# Designing a minibinder against Killer protein

The target is Killer protein, from Pseudomonadota.

Target sequence: MIKSFRHKGLKRFYATGSTAGIQPDHAGKLRMQLAALDTASSVEDMDIPGFRLDPLKGKDKGRWSIRVNGNWRMTFEFRDGNAYILDYEDYH

Starting binder sequence: MKELIRIAQRYKEDPGLKELKKKEVDKLAEEFAKGGSSRERIFAALLREGLLVLAEDADNKKAIIDYFSGLYEIAAAYDEKYAEVLEEFVKLLQ

Computed backbone of the complex, before any changes:
Amino acid sequence: MIKSFRHKGLKRFYATGSTAGIQPDHAGKLRMQLAALDTASSVEDMDIPGFRLDPLKGKDKGRWSIRVNGNWRMTFEFRDGNAYILDYEDYH
Amino acid sequence: MKELIRIAQRYKEDPGLKELKKKEVDKLAEEFAKGGSSRERIFAALLREGLLVLAEDADNKKAIIDYFSGLYEIAAAYDEKYAEVLEEFVKLLQ
Repeated sequence: MIKSFRHKGLKRFYATGSTAGIQPDHAGKLRMQLAALDTASSVEDMDIPGFRLDPLKGKDKGRWSIRVNGNWRMTFEFRDGNAYILDYEDYH
Repeated sequence: MKELIRIAQRYKEDPGLKELKKKEVDKLAEEFAKGGSSRERIFAALLREGLLVLAEDADNKKAIIDYFSGLYEIAAAYDEKYAEVLEEFVKLLQ
């Protein structure tokens, strides 16, 4: 289950469907990725075609990344069947 | 499976498909999750989400087609038994 967010716009989108805090053309992919994260039992369940699941390194070690579109990523921690500290980031 | 095709046909006849209820969406998604594997449960959740968008925002035809086309691609890459049904579903939406 999803437990917490770092990104306020992503949290609003998850909670209400409002695209005010995200890029509107990402809405479909984010819907897919949030539904998958909310259902996943382990991080390996997020190894879905097209998501490009990657472990992060350096200061972000212990976090994971999936690709939303272009350079945009959703990042999170995953433990004990739960996703924490979801962020929505432009990697440029 | 037949229910998914019927939903597409109803959408084609009435793009304001406001009669599709959450209970109907949940029942259809549960059919796709019968195996109970993590992959099947996730696929059912993705299907459920797409059907809710169709039920709640039916006027946004491009967004609906894009979502279900993406779902088809996932199903096809997984070699899921439902890929052919999703392909037909997307064709009916267009």

All structures and outcomes here are computed predictions, and none has been measured.

## Trial 1

What do the binder substitutions E49R and L71V do?

Result: Predicted binding is about the same, so the starting design remains the baseline. Despite its reversed charge, binder residue 49 still lies against target R31, and it now reaches target A35. V71, like the leucine before it, only grazes target M32.

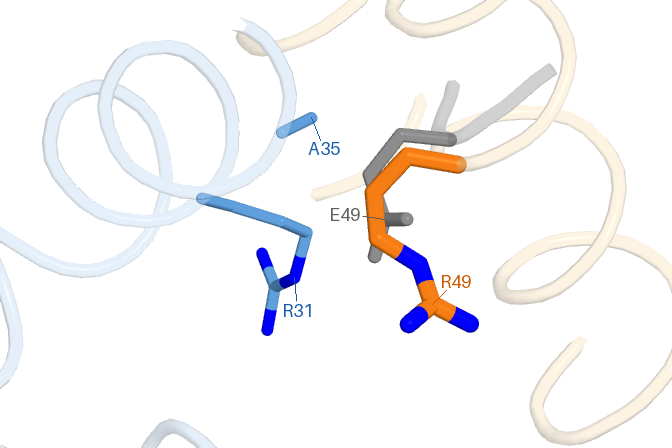
E49R beside target R31 and A35, with the old side chain gray, the new one orange and target residues blue. The close-ups each come from a single predicted structure, whose polar contacts are dashed; some don't hold up in repeat predictions, and the text doesn't count them.

## Trial 2

How does the binder fare with R41Y and E49K?

Result: It is a poorer predicted binder, and the baseline stays. Binder R41 hydrogen-bonds to target S41 and the backbone of target T39, whereas Y41 only rests against T39. Binder K49 makes the same contacts as the arginine in trial 1, so the missing hydrogen bonds are the likelier cause.

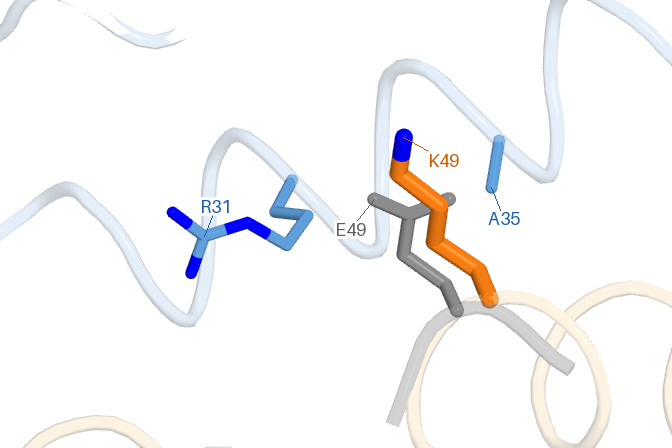
E49K with target R31 and A35.

## Trial 3

What follows from L71R together with Y78F?

Result: The predicted loss is large, and neither is kept. In the baseline, binder L71 sits at the edge of target M32 and binder Y78 leans on target P49. The variant cannot be placed reliably, so its contacts are unknown. A charge beside the nonpolar methionine may be costly, but so may removing the tyrosine hydroxyl.

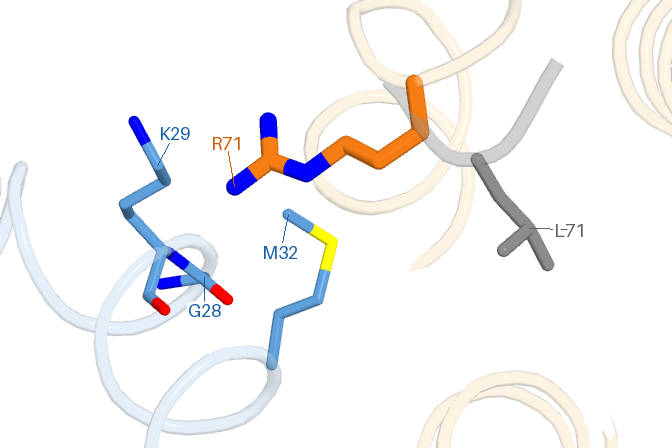
L71R with target G28, K29 and M32.

## Trial 4

What happens when A45Y and E49Y put two rings on binder helix 3?

Result: The variant underperforms in silico and is set aside. Binder Y45 adds target A35 to its contact with T39, while binder Y49 leaves target R31 for A35. Binder R41 trades its hydrogen bond with target S41 for a salt bridge with D45, and binder I42 loses target A36. The added bulk may change how the helix sits.

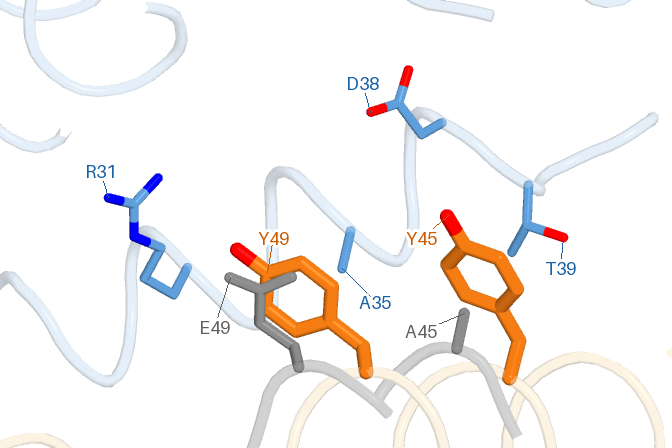
A45Y and E49Y with target R31, A35, D38 and T39.

## Trial 5

How do the charged substitutions A45E and Y67R affect the design?

Result: By the model it is far less likely to bind, so the baseline stands. Binder A45 ordinarily meets target T39, and binder Y67 covers target G28 and M32. No dependable arrangement emerges for the variant. Plausibly, these uncharged patches offer too little in return for stripping water from a charged side chain.

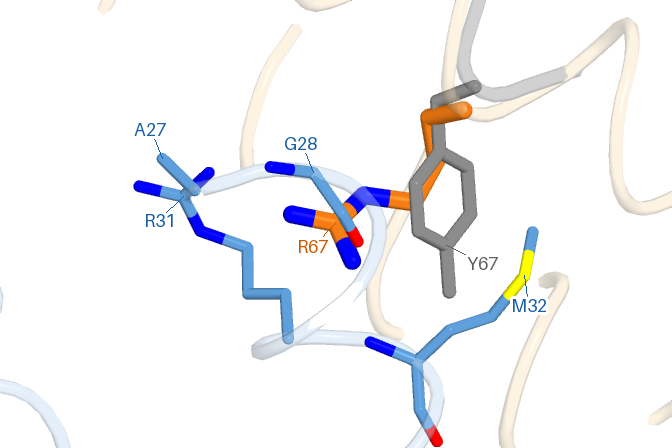
Y67R, laid onto the earlier design's pose, with target A27, G28, R31 and M32.

## Trial 6

What is the effect of combining I42Y, Y67E and A77I?

Result: The modelled interaction gets much weaker, and all three are dropped. In the baseline, binder I42 nestles among target A36, T39 and D45, and binder A77 touches target P49. Enlarging them could crowd the interface, while Y67E removes the ring over target G28 and M32. With the variant's placement uncertain, these remain guesses.

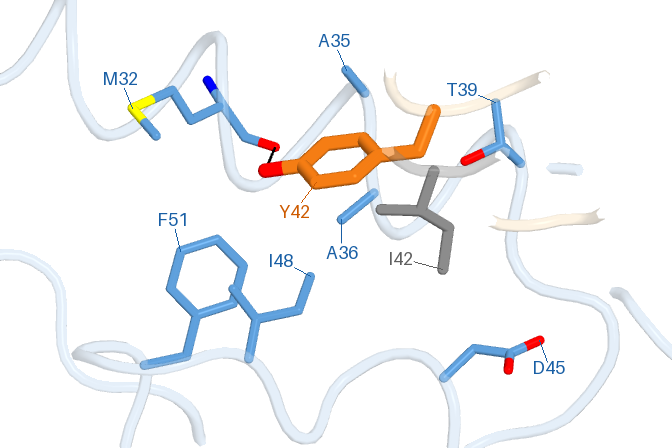
I42Y with target M32, A35, A36, T39, D45, I48 and F51.

## Trial 7

Where do S38Y, I42F and I74V leave the design?

Result: It is a far poorer predicted binder and is discarded. Two rings replace smaller side chains near target D45, and the binder's I74, which meets target I48, is shortened. Crowding is again possible, but the model settles on no trustworthy complex to check.

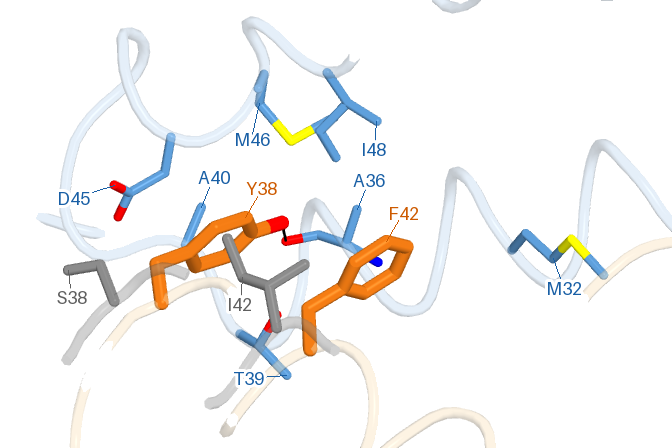
I42F and S38Y with target residues including A36, T39, A40 and D45.

## Trial 8

What do V53R and G70E bring?

Result: They bring a predicted gain, and both enter the baseline. Binder G70 hardly reached target M32, but E70 lies against target K29 and M32 and forms a salt bridge with the lysine. Binder I74 also picks up M32. Binder R53 keeps valine's contact with target R31 while bringing like charges together, so E70 seems the likelier contributor, although neither is tested alone.

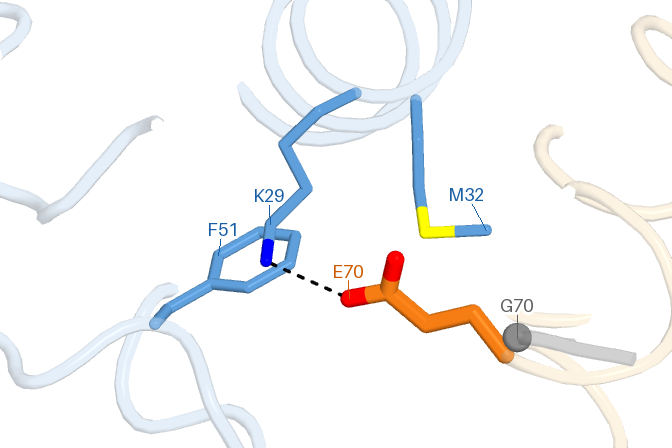
G70E with target K29, M32 and F51.

## Trial 9

How does a variant with I42V, A45P and R53L compare?

Result: It is less likely to bind, by the model, and is not kept. Binder V42 retains target D45 and gains I48 but gives up A36, T39 and A40. Binder L53 scarcely reaches target R31. Binder P45 still meets target T39, though proline lacks a backbone amide hydrogen and may disturb helix 3.

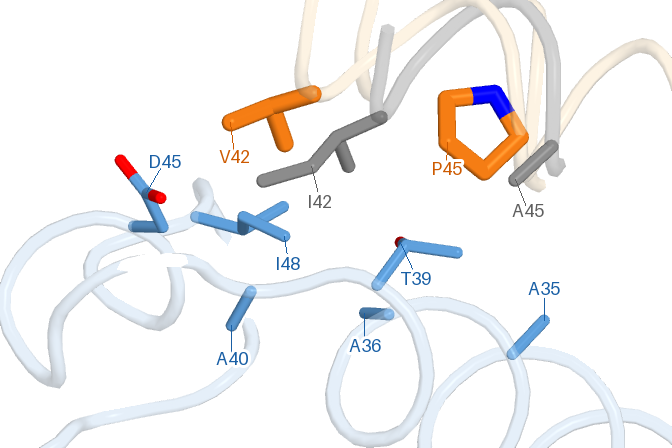
I42V and A45P with target A35, A36, T39, A40, D45 and I48.

## Trial 10

What comes of L46M, E49A and Y78W?

Result: This variant outperforms the baseline in silico and replaces it. Binder W78 spans target I48 and P49, where tyrosine touched P49 and hydrogen-bonded to the target's D47 backbone. Binder M46 keeps target M32 and A36, while contact with A35 passes to binder A45. Binder A49 still touches target R31, without the salt bridge that glutamate made. Broader nonpolar contact may outweigh the lost polar bonds, but the credit cannot be divided.

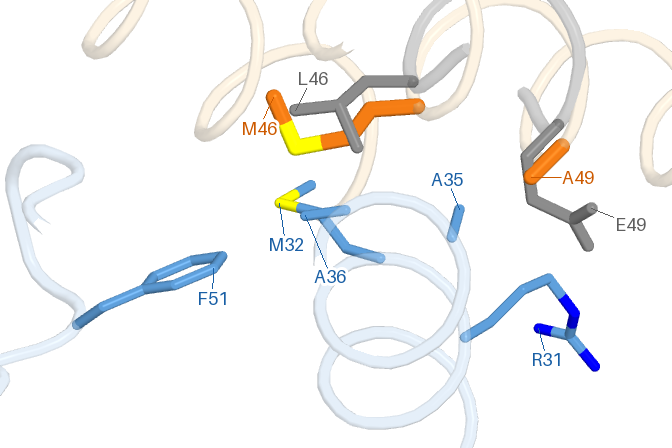
L46M and E49A with target R31, M32, A35, A36 and F51.

## Trial 11

How does the design respond to R41L and Y67S?

Result: The modelled interaction gets weaker, leaving the baseline unchanged. Binder L41 cannot make arginine's hydrogen bonds to target T39 and S41, and binder S67 only skims target G28 and M32, which tyrosine covered. Binder L71 gains contact with M32, apparently too little to compensate.

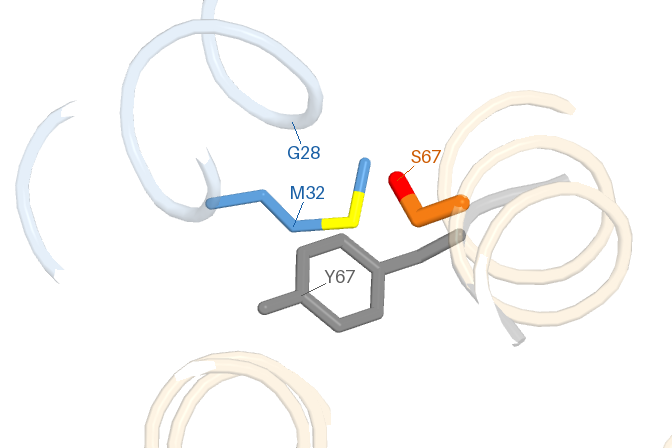
Y67S with target G28 and M32.

## Trial 12

What if Y67A and L71Y move the tyrosine one turn along binder helix 4?

Result: A large predicted loss follows, and the pair is dropped. Binder Y71 rests on target M32, but binder A67 has no lasting contact with the target. Packing also lapses between binder I42, A49 and E70 and target A40, R31 and K29, respectively. A ring at 71 seems unable to stand in for one at 67.

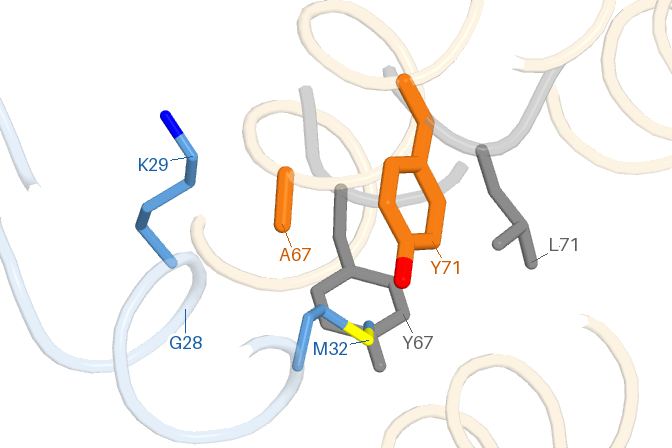
Y67A and L71Y with target G28, K29 and M32.

## Trial 13

What do I74E and A77R do to the design?

Result: It underperforms badly in silico and is set aside. Binder residues 74 and 77 still touch target I48 and P49, respectively, and E74 adds a hydrogen bond to the target's G50 backbone. The contacts alone do not explain the loss. One possibility is the cost of holding charges against this nonpolar loop.

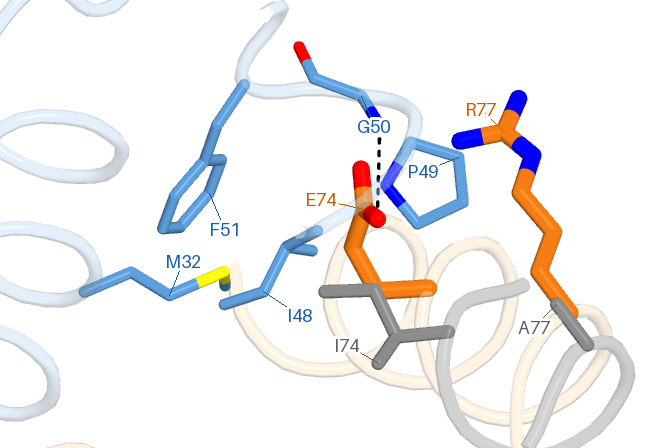
I74E and A77R with target M32, I48, P49, G50 and F51.

## Trial 14

How does the pairing of I74M and W78N fare?

Result: It makes a poorer predicted binder, so the baseline holds. Binder M74 extends from target I48 to M32 and F51, while binder N78 keeps target P49 but loses I48. Exchanging a broad ring for a small polar amide may cost more than methionine's reach returns.

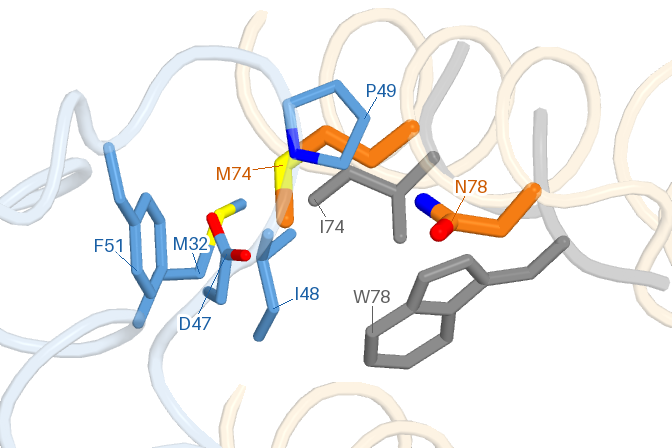
I74M and W78N with target M32, D47, I48, P49 and F51.

## Trial 15

What happens with S38L, Y67W and E70W?

Result: The model finds binding far less likely, and none is retained. Binder L38 settles against target D45 and binder W67 adds target R31. However, binder W70 touches target K29 without a salt bridge, binder R41 loses both hydrogen bonds, and binder R53 leaves R31. The extra nonpolar bulk seems a poor exchange for those interactions.

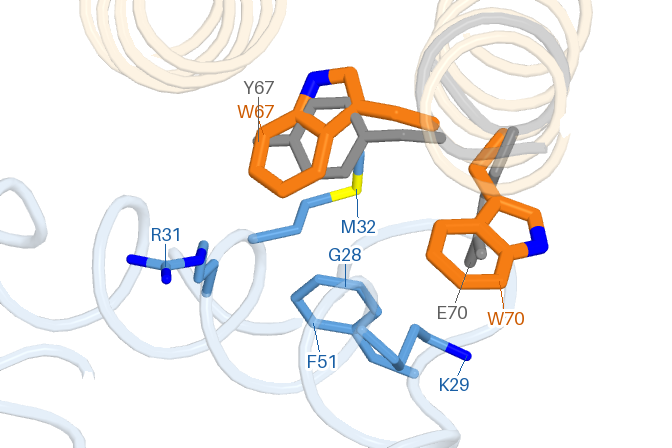
E70W and Y67W with target G28, K29, R31, M32 and F51.

## Trial 16

What is the outcome of I42F with E70H?

Result: The modelled interaction gets much weaker, and the baseline stays. Binder F42 keeps target A36 and reaches I48 but loses T39, A40 and D45. Binder A45 also parts from target A35 and T39, suggesting that the ring displaces helix 3. Binder H70 retains only target M32, so the missing salt bridge to target K29 may contribute too.

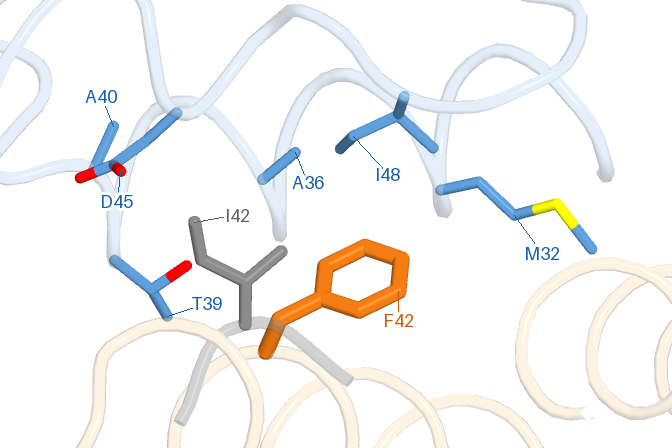
I42F with target M32, A36, T39, A40, D45 and I48.

## Trial 17

How do S38R and Y67L play out?

Result: They give a predicted loss and are not carried forward. Binder R38 forms a salt bridge with target D45 and a hydrogen bond with target S41, but binder R41 loses its own hydrogen bonds, as though the arginines compete. Binder L67 still meets target G28 and M32, perhaps less snugly than a flat ring.

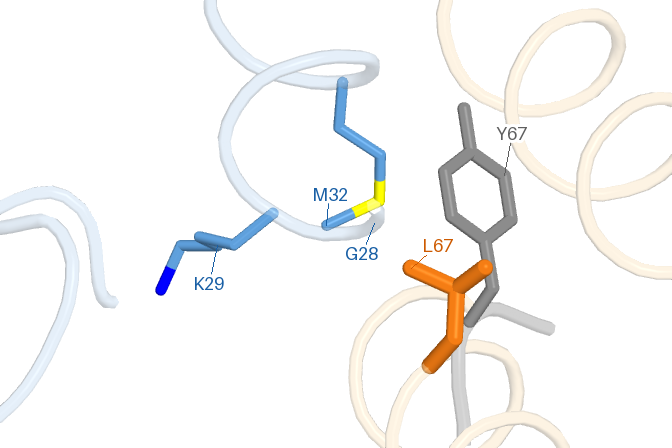
Y67L with target G28, K29 and M32.

## Trial 18

What if M46L, A49E and R53V restore three starting residues?

Result: The variant underperforms in silico, so the baseline keeps M46, A49 and R53. Binder L46 regains target A35, binder E49 shifts from target R31 to A35, and binder V53 touches R31 without the like charge. Binder I42 and A45 lose target A40 and A35, respectively. Since binder E70 and W78 remain, at least one of the three replaced residues appears to help.

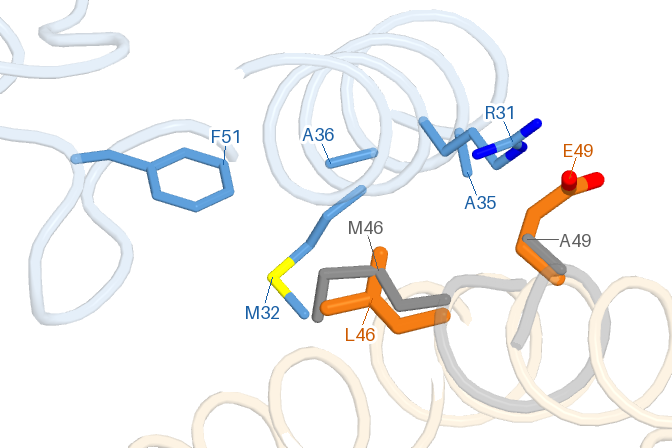
M46L and A49E with target R31, M32, A35, A36 and F51.

## Trial 19

What do A8G and E40D change?

Result: The design is a better predicted binder, and both join the baseline. Neither binder position, in helices 1 and 3 respectively, touches the target consistently before or after. Elsewhere, binder L71 gains target M32, and binder R41 loses its hydrogen bond to the target's T39 backbone. These contacts do not explain the gain.

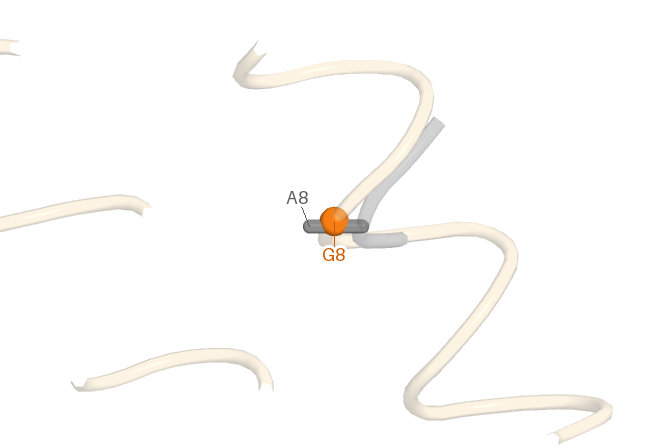
A8G, with no target residue close enough to be drawn.

## What the predictions favor

The best design comes from trial 19 and is a far better predicted binder than the start, with a confidently modelled interface. It carries A8G, E40D, L46M, E49A, V53R, G70E and Y78W.

Final binder sequence: MKELIRIGQRYKEDPGLKELKKKEVDKLAEEFAKGGSSRDRIFAAMLRAGLLRLAEDADNKKAIIDYFSELYEIAAAWDEKYAEVLEEFVKLLQ

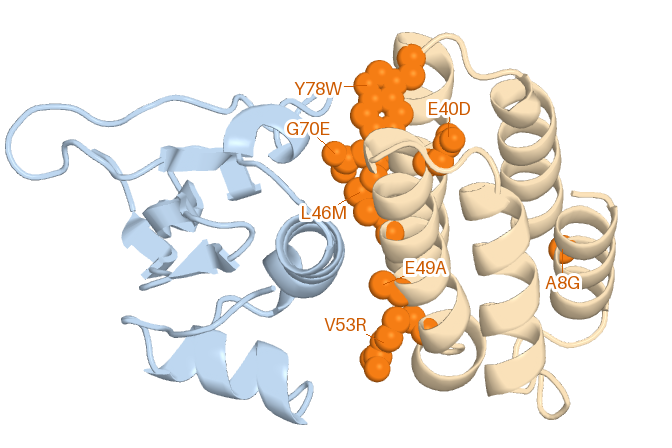
The whole final complex, with the target pale blue, the binder pale orange and side chains that differ from the start as orange spheres.

The predictions favor a mostly nonpolar face on binder helices 3 and 4, although substitutions always came in groups, so each preference is an inference. On helix 3, the favored set is branched I42, small A45 and A49, and flexible M46, lying along the target helix from R31 to T39. On helix 4, it is aromatic Y67 over target G28 and M32, L71 beside M32, and nonpolar I74, A77 and W78 against the target's I48–P49 loop.

Polar side chains seem most useful where they have a partner: binder R41 hydrogen-bonds to target S41, and acidic binder E70 pairs with target K29. Binder R53 is accommodated despite the nearby positive charge of target R31.

The predictions disfavor variants that put a ring at binder position 42, replace Y67, give up R41 or E70, or introduce charge at binder positions 45, 71, 74 and 77.